User: The target is the flagellar protein FliT from Shewanella.

Target sequence: MNLEQQILLDELANLSKKLVGVVDQLEQCLMEQLEEHEELARVLHDLVFERQKLIEQLVTLPLESSQDVLEQQHQLTLDIERRISVVRKAYADTLITLRGNDRKLNVYRSLDFER

Starting minibinder: MKKKKKKITKKELLKIIAELYFDAFILKLLIIYLNDKPDPKKEKKYKSIIKAAIKFYKIFLKKI

Modelled complex:
């Protein structure tokens, strides 16, 4: 494995560790802490963007003998996506509850012209 | 806490999810390419396909 490939794979692994750390924080953050959720989501998106840039750089290199590292990154990517999807669903369910309360308060003002 | 911030976080997470799925797809293509033991001609072919996929995906993401 050449030096340029090793540097990129090491950077990818480091970004992935940071990404996992932010996902951990997002999962532990209480749903009521909306400002922290927004900040963590922004940090998360920045890390995903930087990580994607490294993956694109790997596409440009003549890769050798990196199947195991790439498989680890592939599995980790799917695991992270799954964990974020669970968080997003919990967040959406919280929003639906809050919106349900708002809609009940507004129903008296609305005429029933929907469908 | 404002409804505007809640909306941004939900939208941000959806974009992140879509981007991670695409990253997993590209990583899988690289793994398939390495496992197929490519010579220089195969390498160029696979990488051209991967680059085209990345370009198309970025156009698609802008529409979301």
């Amino acid at each position: 494995m050449n030096l340029e490939q090793q540097i990129l794979l090491d950077e990818l692994a480091n970004l992935s560790k940071k990404l996992v750390g932010v996902v951990d924080q997002l999962e532990q953050c209480l749903m009521e802490q909306l400002e922290e959720h927004e900040e963590l989501a922004r940090v998360l998106h920045d890390l995903v963007f930087e990580r994607q840039k490294l993956i694109e750089q790997l596409v440009t290199l003549p890769l050798e003998s990196s199947q195991d590292v790439l498989e680890q990154q592939h599995q980790l990517t799917l695991d992270i996506e799954r964990r974020i999807s669970v968080v997003r669903k919990a967040y959406a369910d919280t929003l639906i509850t809050l919106r349900g309360n708002d809609r009940k308060l507004n129903v008296y003002r609305s005429l029933d012209f929907e469908r | 806490m404002k409804k505007k911030k809640k909306k941004i976080t939900k939208k941000e997470l959806l974009k992140i999810i879509a981007e991670l799925y695409f990253d997993a797809f590209i990583l899988k293509l690289l793994i398939i390419y390495l496992n197929d033991k490519p010579d220089p001609k195969k390498e160029k072919k696979y990488k051209s396909i991967i680059k085209a996929a990345i370009k198309f995906y970025k156009i698609f993401l802008k529409k979301i």

All structures and binding effects here are computed predictions, not experimental measurements.

What do the binder substitutions L14W and A24L do?

Reply: They are predicted to weaken binding greatly, so the starting design remains the parent. In the binder's first helix, Trp14 loses leucine's contact with target Arg88. The pose changes, and position 24 moves from target Thr77 and Leu78 to Gln52 and Ile55, perhaps because leucine cannot fit where alanine sits.

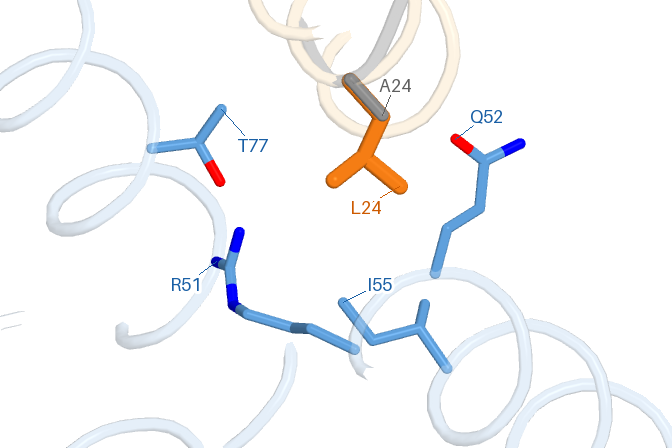
A24L near target Gln52, Ile55 and Thr77, with the old binder overlaid on the new pose (old side chain gray, new orange, target residues blue). These views use one predicted model apiece and draw its polar contacts as dashes; the description keeps to bonds found in a majority of the models.

User: What about L20I with I31R?

Reply: A large predicted loss. In the parent, Leu20 nestles among target Val48, Thr77, Ile80 and Glu81, while Ile31 meets target Leu70, Glu71 and His74. The variant cannot be placed reliably. Altered branching or added charge may disrupt these patches.

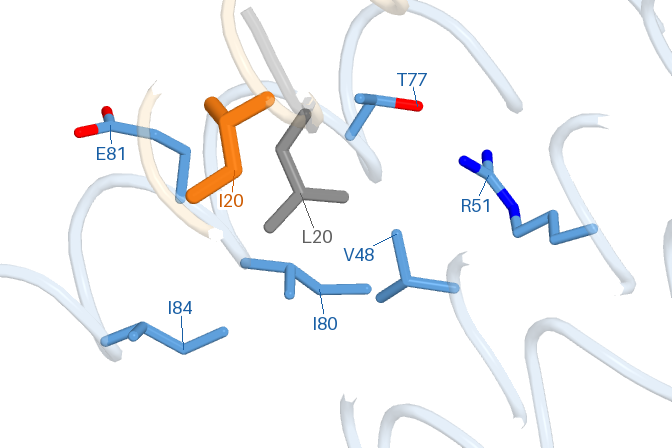
L20I overlaid on the parent's pose, near target Val48, Thr77 and Ile80.

User: And N35G with E43L?

Reply: This pair is predicted to impair binding severely, leaving the pose uncertain. Binder Asn35 only grazes target Gln67, and Glu43, in the binder's second helix, rests on target Pro62. Such modest contacts do not explain the loss, though glycine may loosen the first helix.

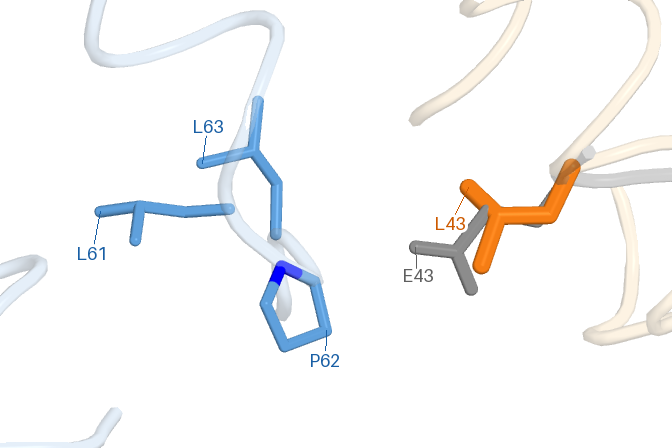
E43L overlaid on the parent's pose, beside target Leu61, Pro62 and Leu63.

User: How do T9I and L20Y fare?

Reply: They are predicted to be very harmful, and no dependable pose emerges. Binder Thr9 originally lies against target His37 and Tyr91. Isoleucine removes its hydroxyl, while tyrosine may crowd the site that holds binder Leu20. Either could be responsible.

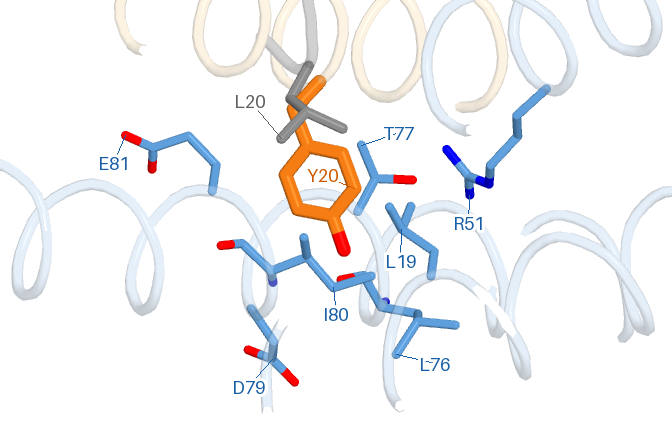
L20Y overlaid on the parent's pose, near target Thr77, Ile80 and Glu81.

User: What happens with L20M and L27V?

Reply: Binding is predicted to weaken sharply, again without a clear pose. Binder Leu27 reaches target Ile55, Gln73 and His74, and valine may fall short. Every variant replacing binder Leu20 fares badly, suggesting its shape matters, but each carries another substitution.

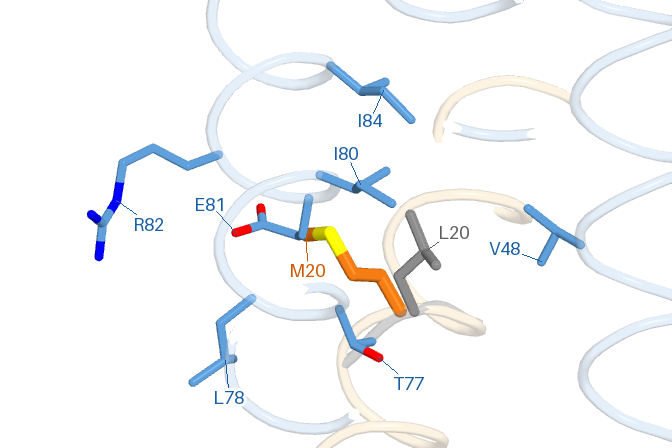
L20M overlaid on the parent's pose, among target Val48, Ile80 and Ile84.

User: What about I16V and L27M?

Reply: These are predicted to be harmless but no better, so the parent stays. Binder Val16 keeps isoleucine's contacts with target Leu44 and His45. Binder Met27 retains leucine's partners and adds target Leu12, while binder Asp23 gains a salt bridge to target Arg51. Both sites seem to accept these similar hydrophobic side chains.

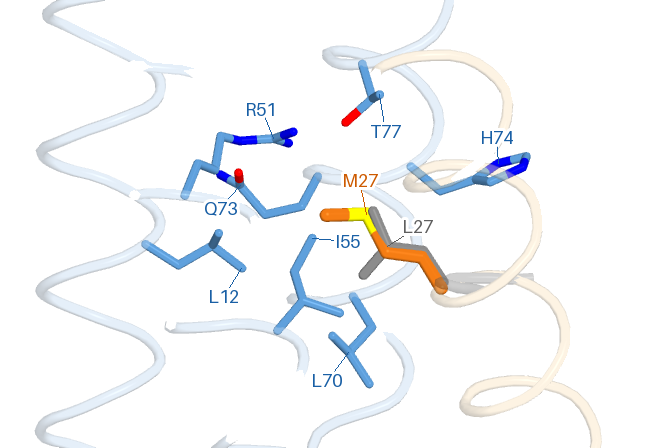
L27M with target Leu12, Ile55, Gln73 and His74.

User: And L14M with N35P?

Reply: The predicted loss is large, and the binder's placement becomes unclear. The original leucine leans on target Arg88, and the asparagine brushes target Gln67. Proline lacks a backbone amide hydrogen and may distort the helix, though its effect is not isolated.

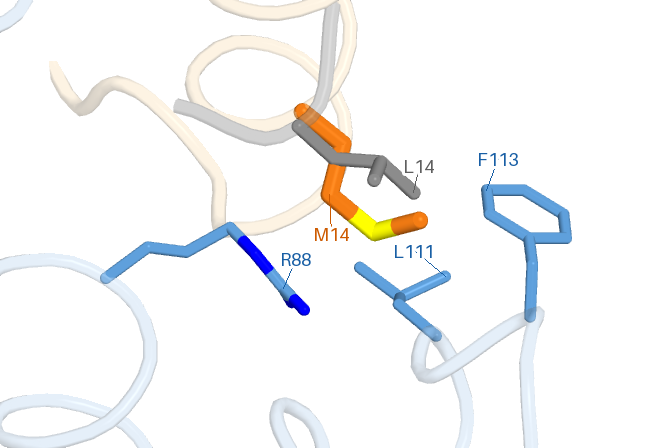
L14M with target Arg88, Leu111 and Phe113.

User: What do L14V and L27F do?

Reply: Predicted binding is essentially unchanged, so neither is kept. Binder Phe27 adds target Leu12, Arg51 and Leu70 to leucine's contacts. However, binder Val14 scarcely reaches target Arg88, and binder Lys10 loses its hold on that arginine. Gains and losses may cancel.

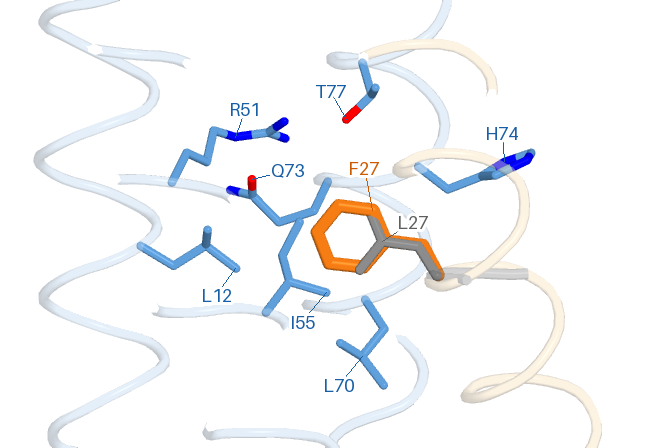
L27F among target Leu12, Arg51, Ile55, Leu70 and His74.

User: How about K6M and E43I?

Reply: The pair is predicted to be neutral and is not retained. Binder Met6 trades a backbone hydrogen bond with target Tyr91 for packing against target Met31, Leu34, Tyr91, Thr94 and Leu95. Binder Ile43 loses glutamate's contact with target Pro62, suggesting that contact is dispensable.

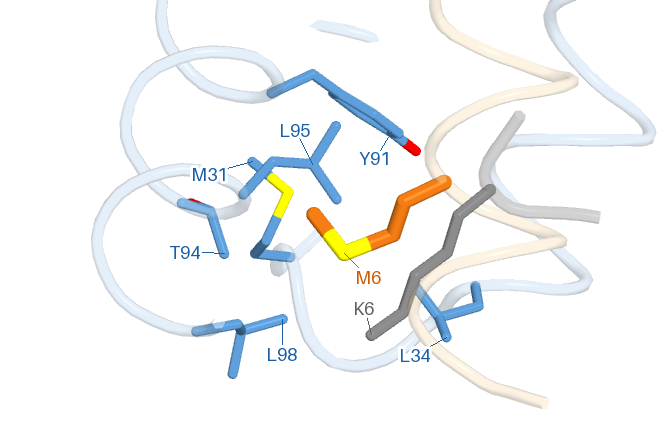
K6M with target Met31, Leu34, Tyr91 and Leu95.

User: And E12M with L13M?

Reply: Little change in binding is predicted, and the parent stands. Binder Met12 gives up a hydrogen bond to target His45 but still lies against it and adds target Arg42. Binder Met13 keeps target Arg88 while exchanging Ile84 for His37 and Val87. The new packing may offset the lost bond.

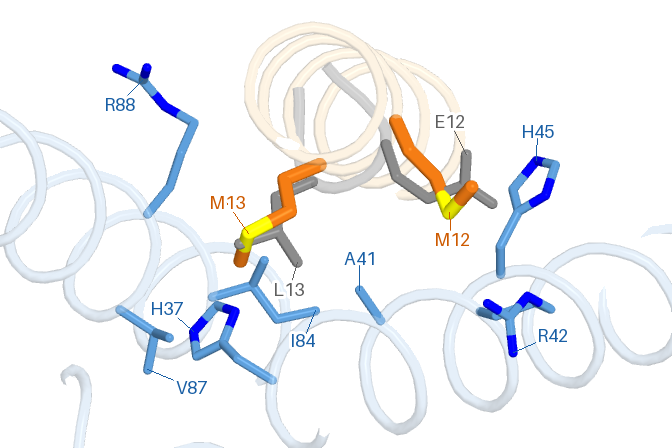
E12M and L13M with target His37, Arg42, His45, Val87 and Arg88.

User: What about E12N and L14E?

Reply: They are predicted to impair binding greatly, with no trustworthy pose. Asparagine may be too short to preserve binder Glu12's hydrogen bond to target His45. Glutamate at position 14 could in principle pair with target Arg88, but it sacrifices leucine's nonpolar surface.

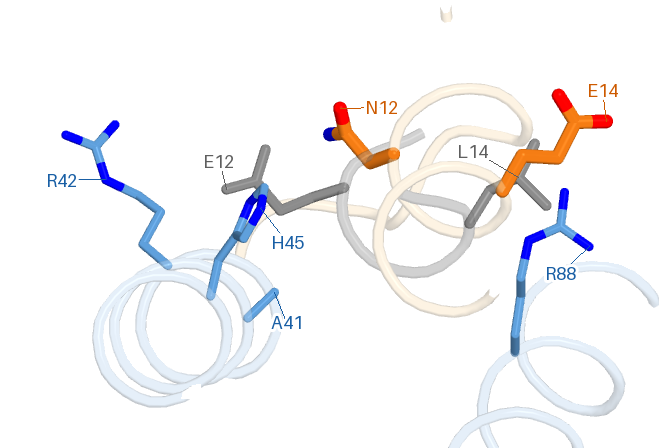
E12N and L14E overlaid on the parent's pose, near target His45 and Arg88.

User: How do K4S and D23Q fare?

Reply: They are predicted to strengthen binding, and this variant becomes the parent. Binder Asp23 touches target Gln52 and Ile55, hydrogen bonding to the former. Gln23 keeps both neighbors and hydrogen bonds to target Arg51 and the backbone of target Val48. Its longer, neutral side chain can both donate and accept hydrogen bonds, which may suit this site. Binder position 4 makes no lasting contact either way, but the two effects are not separated.

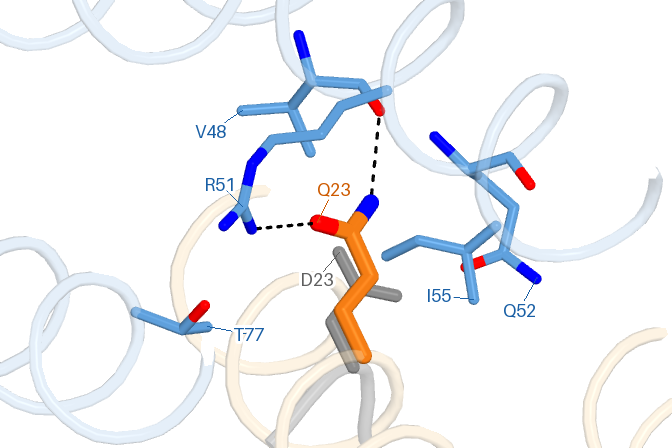
D23Q with target Val48, Arg51, Gln52 and Ile55.

User: What do Q23W and L27N do to this parent?

Reply: They bring a large predicted loss, and the pose is unresolved. Tryptophan probably cannot reproduce glutamine's hydrogen bonds to target Val48 and Arg51, while short, polar asparagine may cover target Ile55 less well than leucine.

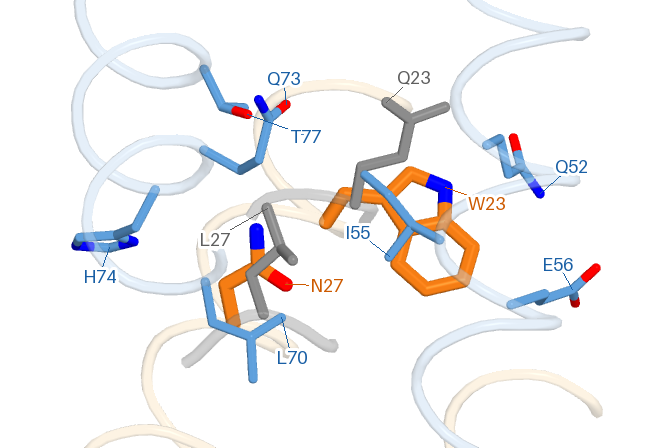
Q23W and L27N with target Gln52, Ile55, Gln73 and His74.

User: And K2R with K3E?

Reply: Predicted binding stays about level, so neither carries forward. Binder Arg2 gains a contact with target Leu34, and binder Glu3 replaces a like-charge approach to target Arg99 with a salt bridge. Such contacts may count for little at an exposed helix end.

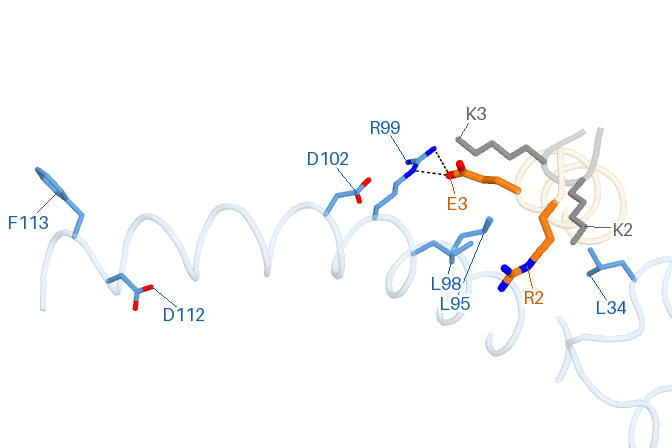
K2R and K3E with target Leu34, Leu95 and Arg99.

User: What about K6L and L27Q?

Reply: They are predicted to be harmless, without displacing the parent. Binder Leu6 adds target Thr94 to lysine's contacts with target Leu34, Tyr91 and Leu95. Binder Gln27 loses target Gln73, keeps Ile55 and His74, and hydrogen bonds to Thr77, which may compensate for its greater polarity.

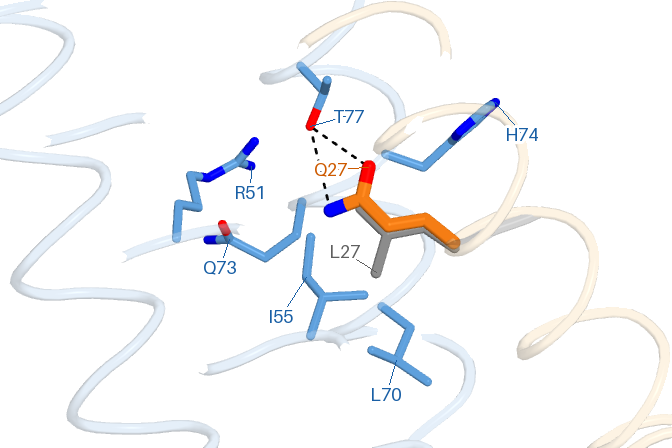
L27Q with target Ile55, His74 and Thr77.

User: How do K3L and Y57F fare?

Reply: This variant is predicted to improve binding and becomes the parent. Binder Lys3 sits near positively charged target Arg99, whereas Leu3 just brushes target Leu95. Relieved repulsion is a doubtful explanation, since binder Lys7 now approaches that arginine and the K3E variant shows no gain. Position 57, in the binder's second helix, has no persistent target contact before or after. Binder Glu19 newly meets target Val48, but the contacts leave the gain largely unexplained.

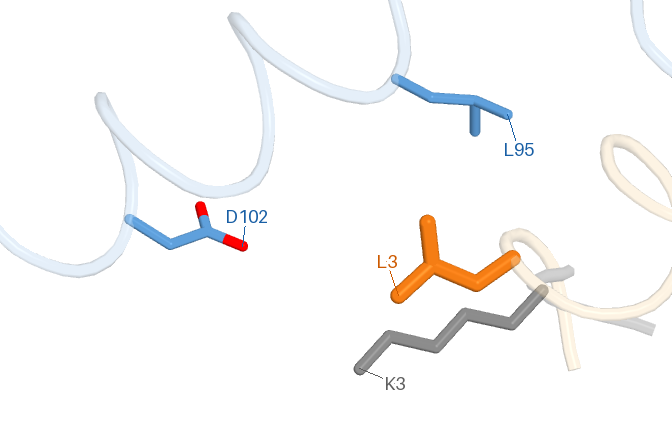
K3L with target Leu95 and Asp102.

User: Which design is best overall, and what does this target want?

Reply: The best predicted binder carries K3L, K4S, D23Q and Y57F, and its interface is modelled with confidence.

Final sequence: MKLSKKKITKKELLKIIAELYFQAFILKLLIIYLNDKPDPKKEKKYKSIIKAAIKFFKIFLKKI

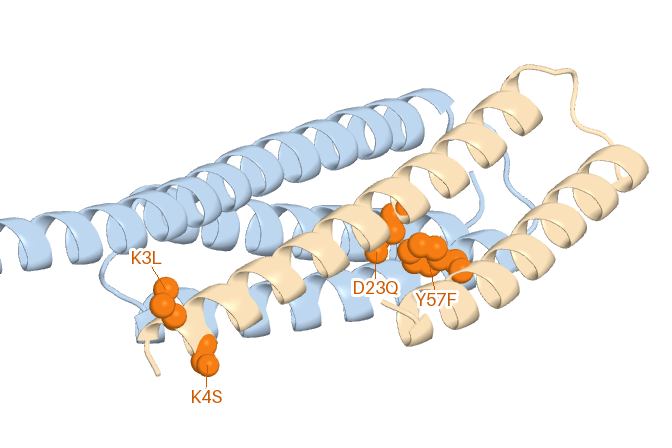
The final complex, with the target pale blue, the binder pale orange and side chains changed from the start as orange spheres.

The predictions favor a long first helix with a hydrophobic face: binder Leu13, Ile16, Ile17, Leu20, Leu27, Leu30, Ile31 and Leu34. Alongside it, they favor glutamine at position 23, hydrogen bonding to target Val48, Arg51 and Gln52. Binder Glu12 and Glu19 engage target His45. From the second helix, binder Lys47 bonds to the target backbone around Val59, and binder Lys58 pairs with target Glu56.

On the binder, position 27 tolerates methionine, phenylalanine or glutamine, position 16 valine, and positions 12 and 13 methionine. Extra contacts near the N-terminus do not reliably help. Because the substitutions come in pairs, the cautions are tentative: the predictions favor keeping leucine at 20, alanine at 24 and leucine or valine at 14, while avoiding tryptophan at 23, short side chains at 27, arginine at 31, and glycine or proline at 35.